Scientist: The target is the Toprim domain of DNA primase DnaG from Sulfolobus acidocaldarius: PELIIVEGRADVINLLRYGYKNVIAVEGATGKIPQTLVDLTKQKKAVIAFLDGDHGGDLILKELLSSNIKLDYVARAPT

The starting nanobody, numbered sequentially rather than by an antibody scheme, is: DVQLVESGGGLVQPGGSLRLSCAASGRTSSLYAMGWFRQAPGKEREFIGAIELRSGNTYYALSEYGRFTISRDNSKNTLYLQMNSLRPEDTAVYYCAASRTPGLLYEENADYWGQGTLVTVSS

This is the structural model for those sequences.
Amino acid sequence: PELIIVEGRADVINLLRYGYKNVIAVEGATGKIPQTLVDLTKQKKAVIAFLDGDHGGDLILKELLSSNIKLDYVARAPT
Amino acid sequence: DVQLVESGGGLVQPGGSLRLSCAASGRTSSLYAMGWFRQAPGKEREFIGAIELRSGNTYYALSEYGRFTISRDNSKNTLYLQMNSLRPEDTAVYYCAASRTPGLLYEENADYWGQGTLVTVSS
């Protein structure tokens, strides 16, 4: 159903434990979002960027928005 | 049963800020999500954002990210929507909604709705 994009590999493992499927990390935010991820987001009904922290998460969001990915929601953990 | 009551709507100038409240009462322990929708005249109701009550995670429609913030008080019976940098296009009736179903909050799976509070952004 949904695709969840997270910052790192620990976030993937944590979300999979809670029963979420289709969780992908954009580890090493190098400014190059893979075309395979872009294509995958176009196949999904809902794409969520789940971002921790203020600064690091904002940088990753900026990278995602500058690519051609389909992004529908932004999620944040509580402060 | 659950009742939701919105408050805080009114007239505000462009560029201004407004905080909406949604007081929940009744069997609120059954809820998994609470959130906000809005409906401008002649348009379909659209999702703004929500909180997953167990985790406290918030999520927002991308179009509203950065201007609107969802929070709740320590009692967890009141949900807030902080709206900043308001524009005339934000004029709408704002609705609080809640769901007893795990997962994302959609209009179709919202079990409870408030009556709405009108926000008018105009000079």
């Amino acid at each position: 159903p949904e695709l969840i994009i997270v910052e790192g590999r620990a976030d993937v493992i944590n979300l999979l434990r809670y029963g979420y499927k289709n969780v992908i990390a954009v580890e090493g935010a190098t400014g190059k979002i893979p075309q395979t991820l872009v294509d995958l987001t176009k196949q999904k009904k809902a794409v969520i960027a789940f971002l921790d922290g203020d600064h690091g998460g904002d940088l990753i969001l900026k990278e995602l928005l500058s690519s051609n990915i389909k992004l529908d929601y932004v999620a944040r953990a509580p402060t | 049963d659950v009742q939701l009551v919105e408050s805080g709507g009114g007239l505000v100038q462009p560029g201004g800020s407004l905080r909406l409240s949604c007081a929940a009462s009744g069997r609120t322990s059954s809820l998994y999500a609470m959130g906000w929708f809005r409906q401008a005249p002649g348009k379909e109701r659209e999702f703004i954002g929500a909180i997953e009550l167990r985790s406290g995670n918030t999520y927002y429609a991308l179009s509203e990210y950065g201007r609107f913030t969802i929070s709740r008080d320590n009692s967890k019976n009141t949900l807030y929507l902080q709206m900043n940098s308001l524009r005339p296009e934000d004029t709408a009736v704002y609705y609080c909604a809640a769901s007893r179903t795990p997962g994302l909050l959609y209009e179709e799976n919202a079990d409870y709705w408030g009556q709405g509070t009108l926000v008018t952004v105009s000079s």

Colleague: All the structures and binding outcomes here are computed, and none is measured.

Scientist: What happens with T58Y in the binder's CDR2 and L104H in its CDR3?

Colleague: Predicted affinity falls sharply. Originally, T58 makes a backbone hydrogen bond with target R76, and L104 rests against target E2 and I48. The candidate has no reliably modelled pose, so neither swap can be singled out. The starting design remains our template, the best so far.

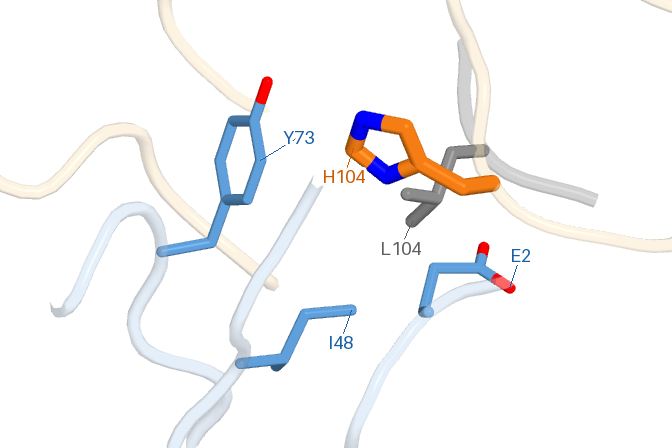
L104H beside target E2, I48 and Y73, with the old side chain gray, the new one orange and target residues blue. These views use one predicted model apiece and draw its polar contacts as dashes; some don't hold up in repeat predictions, and the text doesn't count them.

Scientist: How about Y59R in CDR2 with L104A?

Colleague: Predicted affinity holds level, so the template stays. R59 keeps the tyrosine's contact with target A75 and adds target Y73, while the short alanine loses the leucine's contacts. Either L104 is dispensable or the swaps offset each other.

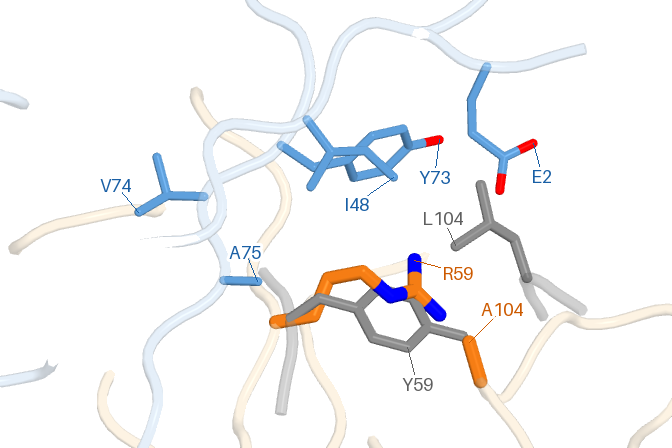
Y59R and L104A with target E2, I48, Y73, V74 and A75.

Scientist: And D111Y, in CDR3?

Colleague: It lowers predicted affinity and is dropped. Neither the aspartate nor the tyrosine has a lasting contact with the target, so the interface offers no explanation.

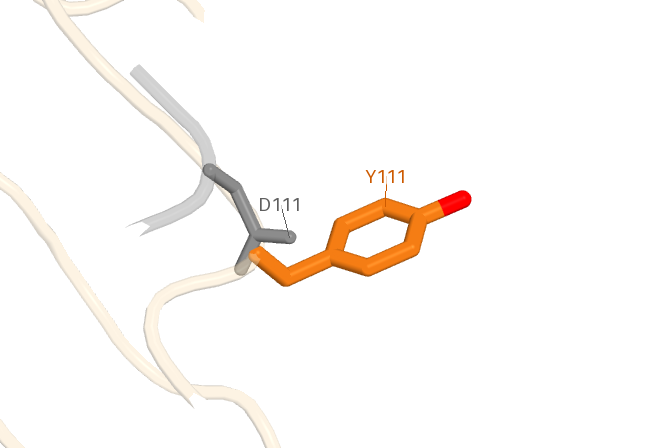
D111Y, with no target residue close enough to draw.

Scientist: What does L31I do in CDR1?

Colleague: Predicted affinity is essentially unchanged. One hydrophobic side chain replaces its isomer, and neither engages the target. The template keeps leucine.

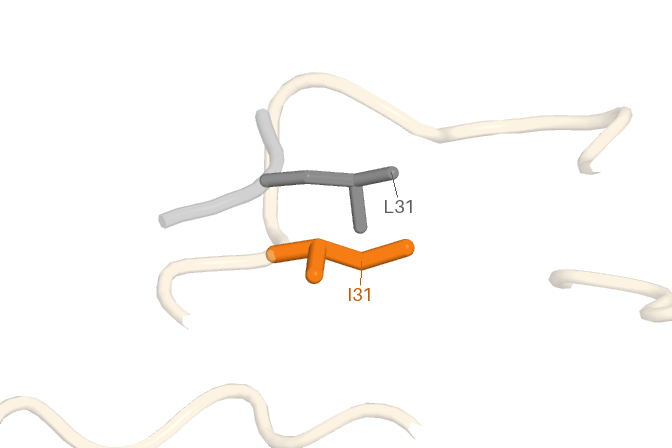
L31I, with no target residue in drawing range.

Scientist: Suppose G56F and T58D in CDR2 come with L104R and Y106H in CDR3.

Colleague: There is a large fall in predicted affinity. In the template, G56 grazes target P78, T58 pairs with target R76, L104 lies against target E2 and I48, and Y106 hydrogen-bonds to that same E2. Size or charge changes at all four sites, but the candidate cannot be placed confidently, so the cause is unresolved.

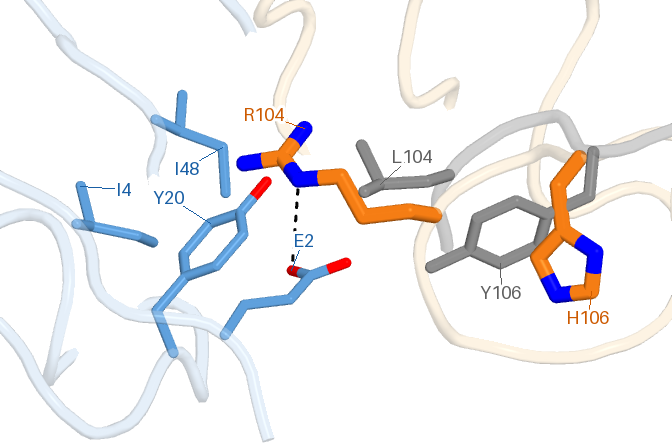
L104R and Y106H near target E2, I4, Y20 and I48.

Scientist: What about N109D alone, in CDR3?

Colleague: Predicted affinity rises, and this becomes the template. Residue 109 has no stable target contact as either amide or acid, but binder Y106 now lies against target K45. The effect may be indirect, perhaps through how the loop sits.

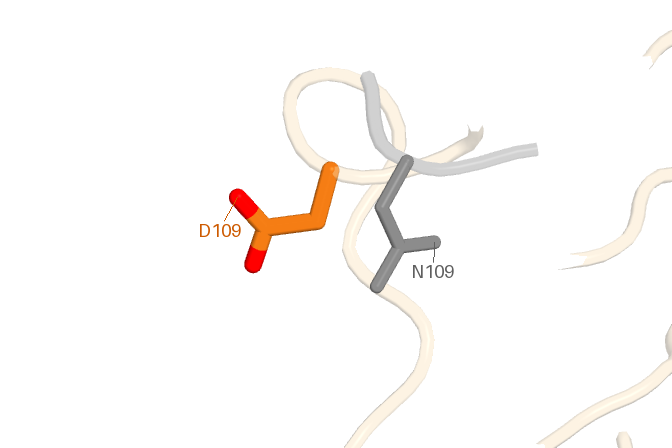
N109D, with no target residue near enough to show.

Scientist: How does E52D in CDR2 fare with P102I, Y106E and D109N in CDR3?

Colleague: Predicted affinity falls. D52 gains a hydrogen bond to target Y20, which the glutamate only brushed, and residue 102 stays off the target. But E106 loses the tyrosine's contacts with target E2 and K45, and D109N undoes the previous gain. Either could outweigh the new bond.

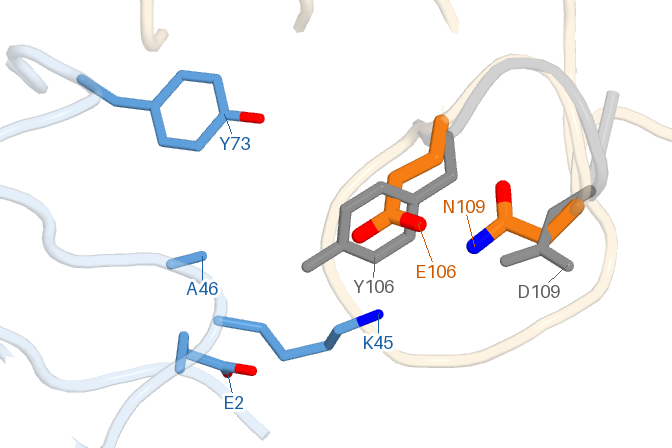
Y106E and D109N with target E2, K45, A46 and Y73.

Scientist: And T58V together with Y106L?

Colleague: Predicted affinity falls steeply. Valine replaces threonine's hydroxyl with a methyl beside target R76, and leucine cannot offer tyrosine's hydrogen bond to target E2. With no trustworthy pose, this candidate alone cannot separate the two effects.

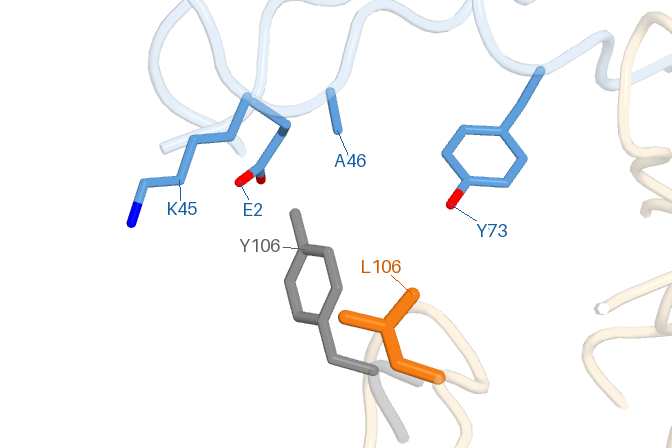
Y106L beside target E2, K45, A46 and Y73.

Scientist: What does Y106K do by itself?

Colleague: Predicted affinity falls, so the template keeps tyrosine. Lysine might seem a natural partner for the acidic target E2, yet it holds neither that residue nor target K45. The site probably suits a ring that can both pack and present a hydroxyl better than a flexible, charged chain.

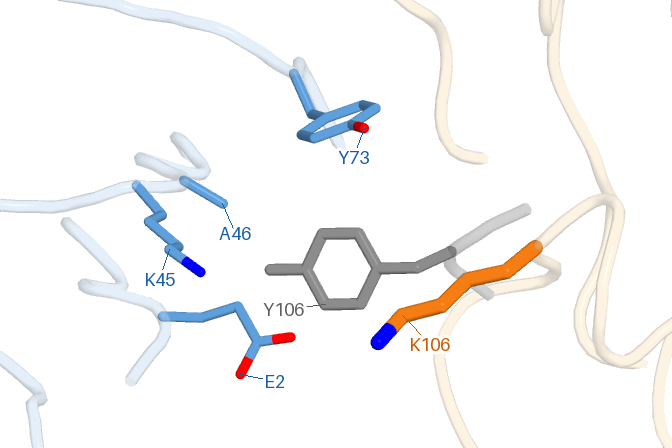
Y106K beside target E2, K45, A46 and Y73.

Scientist: Next comes Y59F with P102R.

Colleague: That raises predicted affinity, and both swaps enter the template. Where tyrosine touched target A75, phenylalanine also reaches target Y20 and I48. Binder E52 gains a hydrogen bond to target Y20, and binder T58 adds one to the backbone of target R76. Losing the hydroxyl may let the ring settle into a largely nonpolar patch. R102 makes no lasting contact, though it could still contribute.

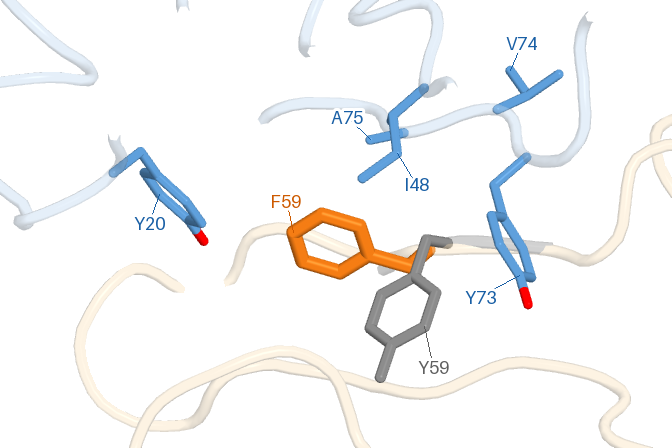
Y59F among target Y20, I48, Y73, V74 and A75.

Scientist: What about F59W with Y106H?

Colleague: Predicted affinity falls. Tryptophan retains only target A75, and the hydrogen bonds just gained by binder E52 and T58 disappear, suggesting the larger ring fits poorly. Histidine also gives up target E2 and K45 and merely skims target Y73, so either swap could be responsible.

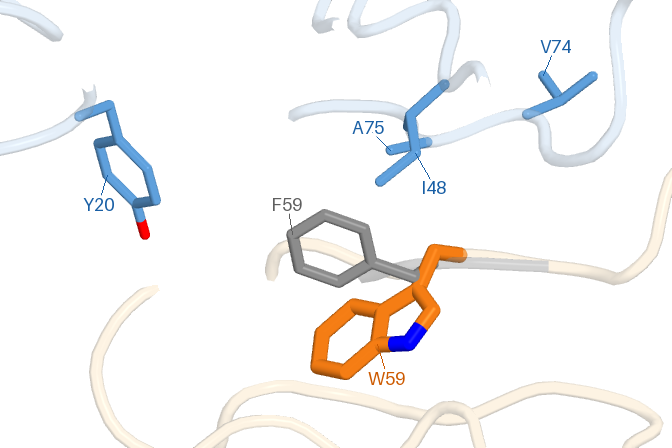
F59W with target Y20, I48, V74 and A75.

Scientist: And T101R, in CDR3?

Colleague: Predicted affinity hardly moves, and the swap is not kept. Neither side chain engages the target. Binder Y106 loses its packing against target K45, apparently at little cost.

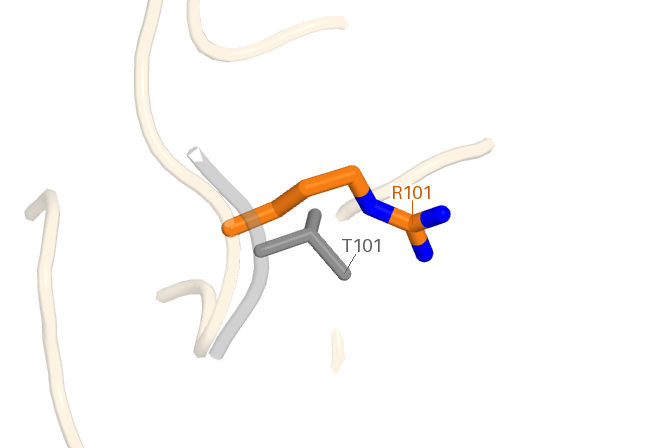
T101R, with no target residue close enough to draw.

Scientist: How does R102I compare?

Colleague: Predicted affinity is about the same, so R102 stays. Neither residue holds on to the target, which suggests arginine's charge did not drive the earlier gain. Binder Y106 loses its hydrogen bond to target E2, while binder L105 picks up target E2 and Y73, possibly compensating.

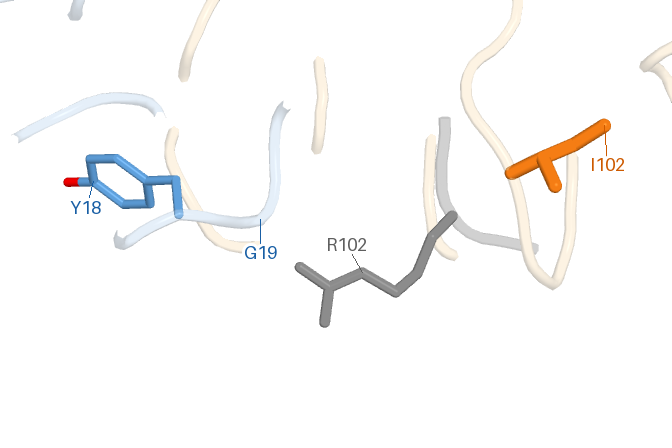
R102I near target Y18 and G19.

Scientist: What comes of S29F in CDR1?

Colleague: No real change in predicted affinity, and none to the template. Like serine, the large ring finds no steady partner on the target. Binder Y106 again slips off target K45 without an evident penalty.

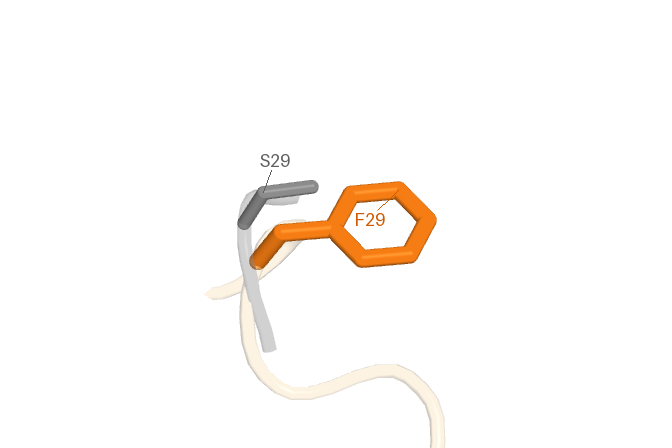
S29F, with no target residue in drawing range.

Scientist: And E52Q?

Colleague: Predicted affinity falls. Glutamate hydrogen-bonds to target Y20, whereas the similarly sized glutamine scarcely meets it. A carboxylate is plausibly the better acceptor for that tyrosine's hydroxyl, consistent with the bond aspartate made earlier. Packing is also lost between binder S55 and target Y18, binder Y65 and target L51, and binder Y106 and target K45.

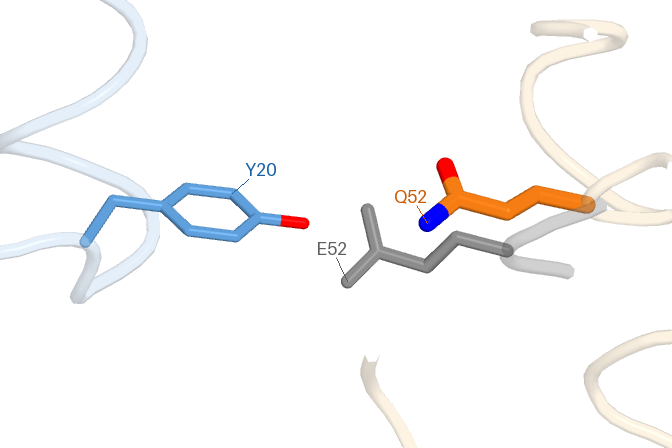
E52Q beside target Y20.

Scientist: What if R102P is paired with Y106D?

Colleague: The pair lowers predicted affinity. The restored proline stays clear of the target, as arginine did, while aspartate loses the tyrosine's hold on target E2 and K45. A short acid seems ill suited beside a glutamate, although the proline's share is not isolated.

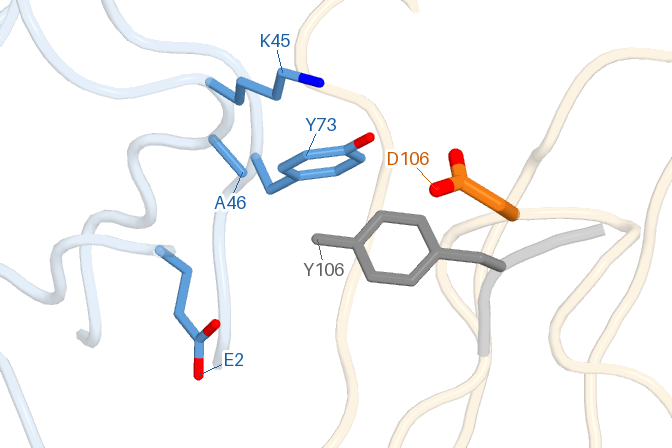
Y106D with target E2, K45, A46 and Y73.

Scientist: How does T58V do on its own?

Colleague: Predicted affinity stays level, and the template keeps threonine. Valine loses the side-chain hydrogen bond to target R76 but preserves the bond between their backbones, so the hydroxyl looks optional. That points toward Y106L, or the combination, in the earlier steep fall, though the template was different then.

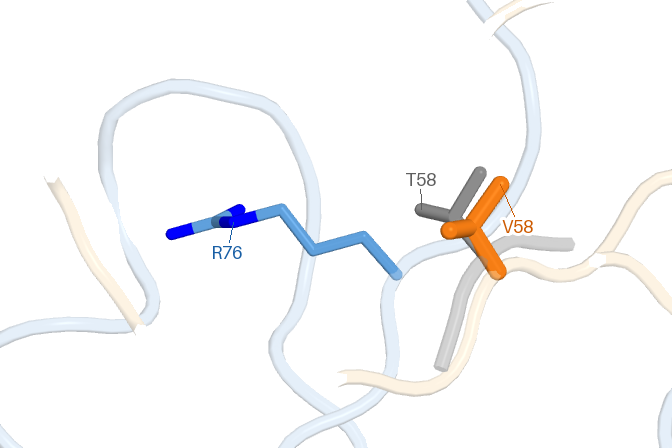
T58V beside target R76.

Scientist: What about Y32T in CDR1 and S55G in CDR2, together with T101R and D111Y?

Colleague: Predicted affinity rises, and all four join the template. Residues 32, 101 and 111 have no stable target contact before or after. Serine 55 rested against target Y18, while glycine only grazes it and target P78. However, the backbone of binder R54 now hydrogen-bonds to target Y18, and binder E52 and L105 gain packing against target Y20 and Y73, respectively. Glycine's flexibility may let CDR2 reseat, but no single swap can take the credit. Alone, on earlier templates, T101R was neutral and D111Y unfavorable.

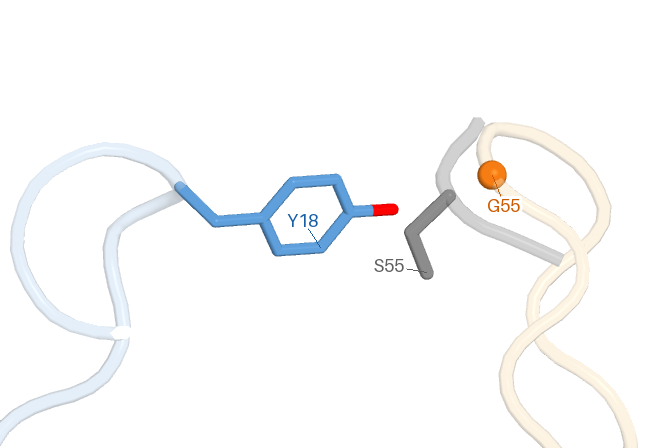
S55G beside target Y18.

Scientist: Which design is best overall?

Colleague: That candidate, with predicted affinity far above the start and a moderately confident modelled interface. It carries Y32T, S55G, Y59F, T101R, P102R, N109D and D111Y: DVQLVESGGGLVQPGGSLRLSCAASGRTSSLTAMGWFRQAPGKEREFIGAIELRGGNTFYALSEYGRFTISRDNSKNTLYLQMNSLRPEDTAVYYCAASRRRGLLYEEDAYYWGQGTLVTVSS

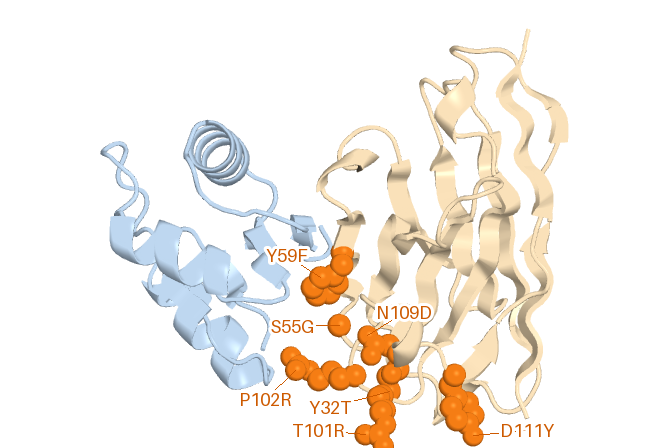
The whole final complex, with the target pale blue, the binder pale orange and side chains that differ from the start as orange spheres.

Scientist: So what does this target want from a binder?

Colleague: The predictions favor backbone pairing of binder T58, Y60 and L62 with target R76, V74 and D72. Hydrophobic framework side chains flank it: binder F47 on target Y73, binder L62 on target L65 and L71, and binder Y65 on target L61 and V74. No candidate varies those framework residues, so their importance is inferred from contacts.

In CDR2, the predictions favor phenylalanine at 59 against target Y20, I48 and A75, and glutamate at 52 bonding to target Y18 and Y20, supported by binder N57 and the R54 backbone. In CDR3, they favor tyrosine at 106 beside target E2 and K45, and aspartate at 109 despite its lack of direct contact.

They disfavor glutamine at 52 and every candidate that replaces Y106, though only lysine appears there as a lone swap. Tryptophan at 59 and tyrosine or aspartate at 58 are also suspect, on the weaker evidence of combined swaps.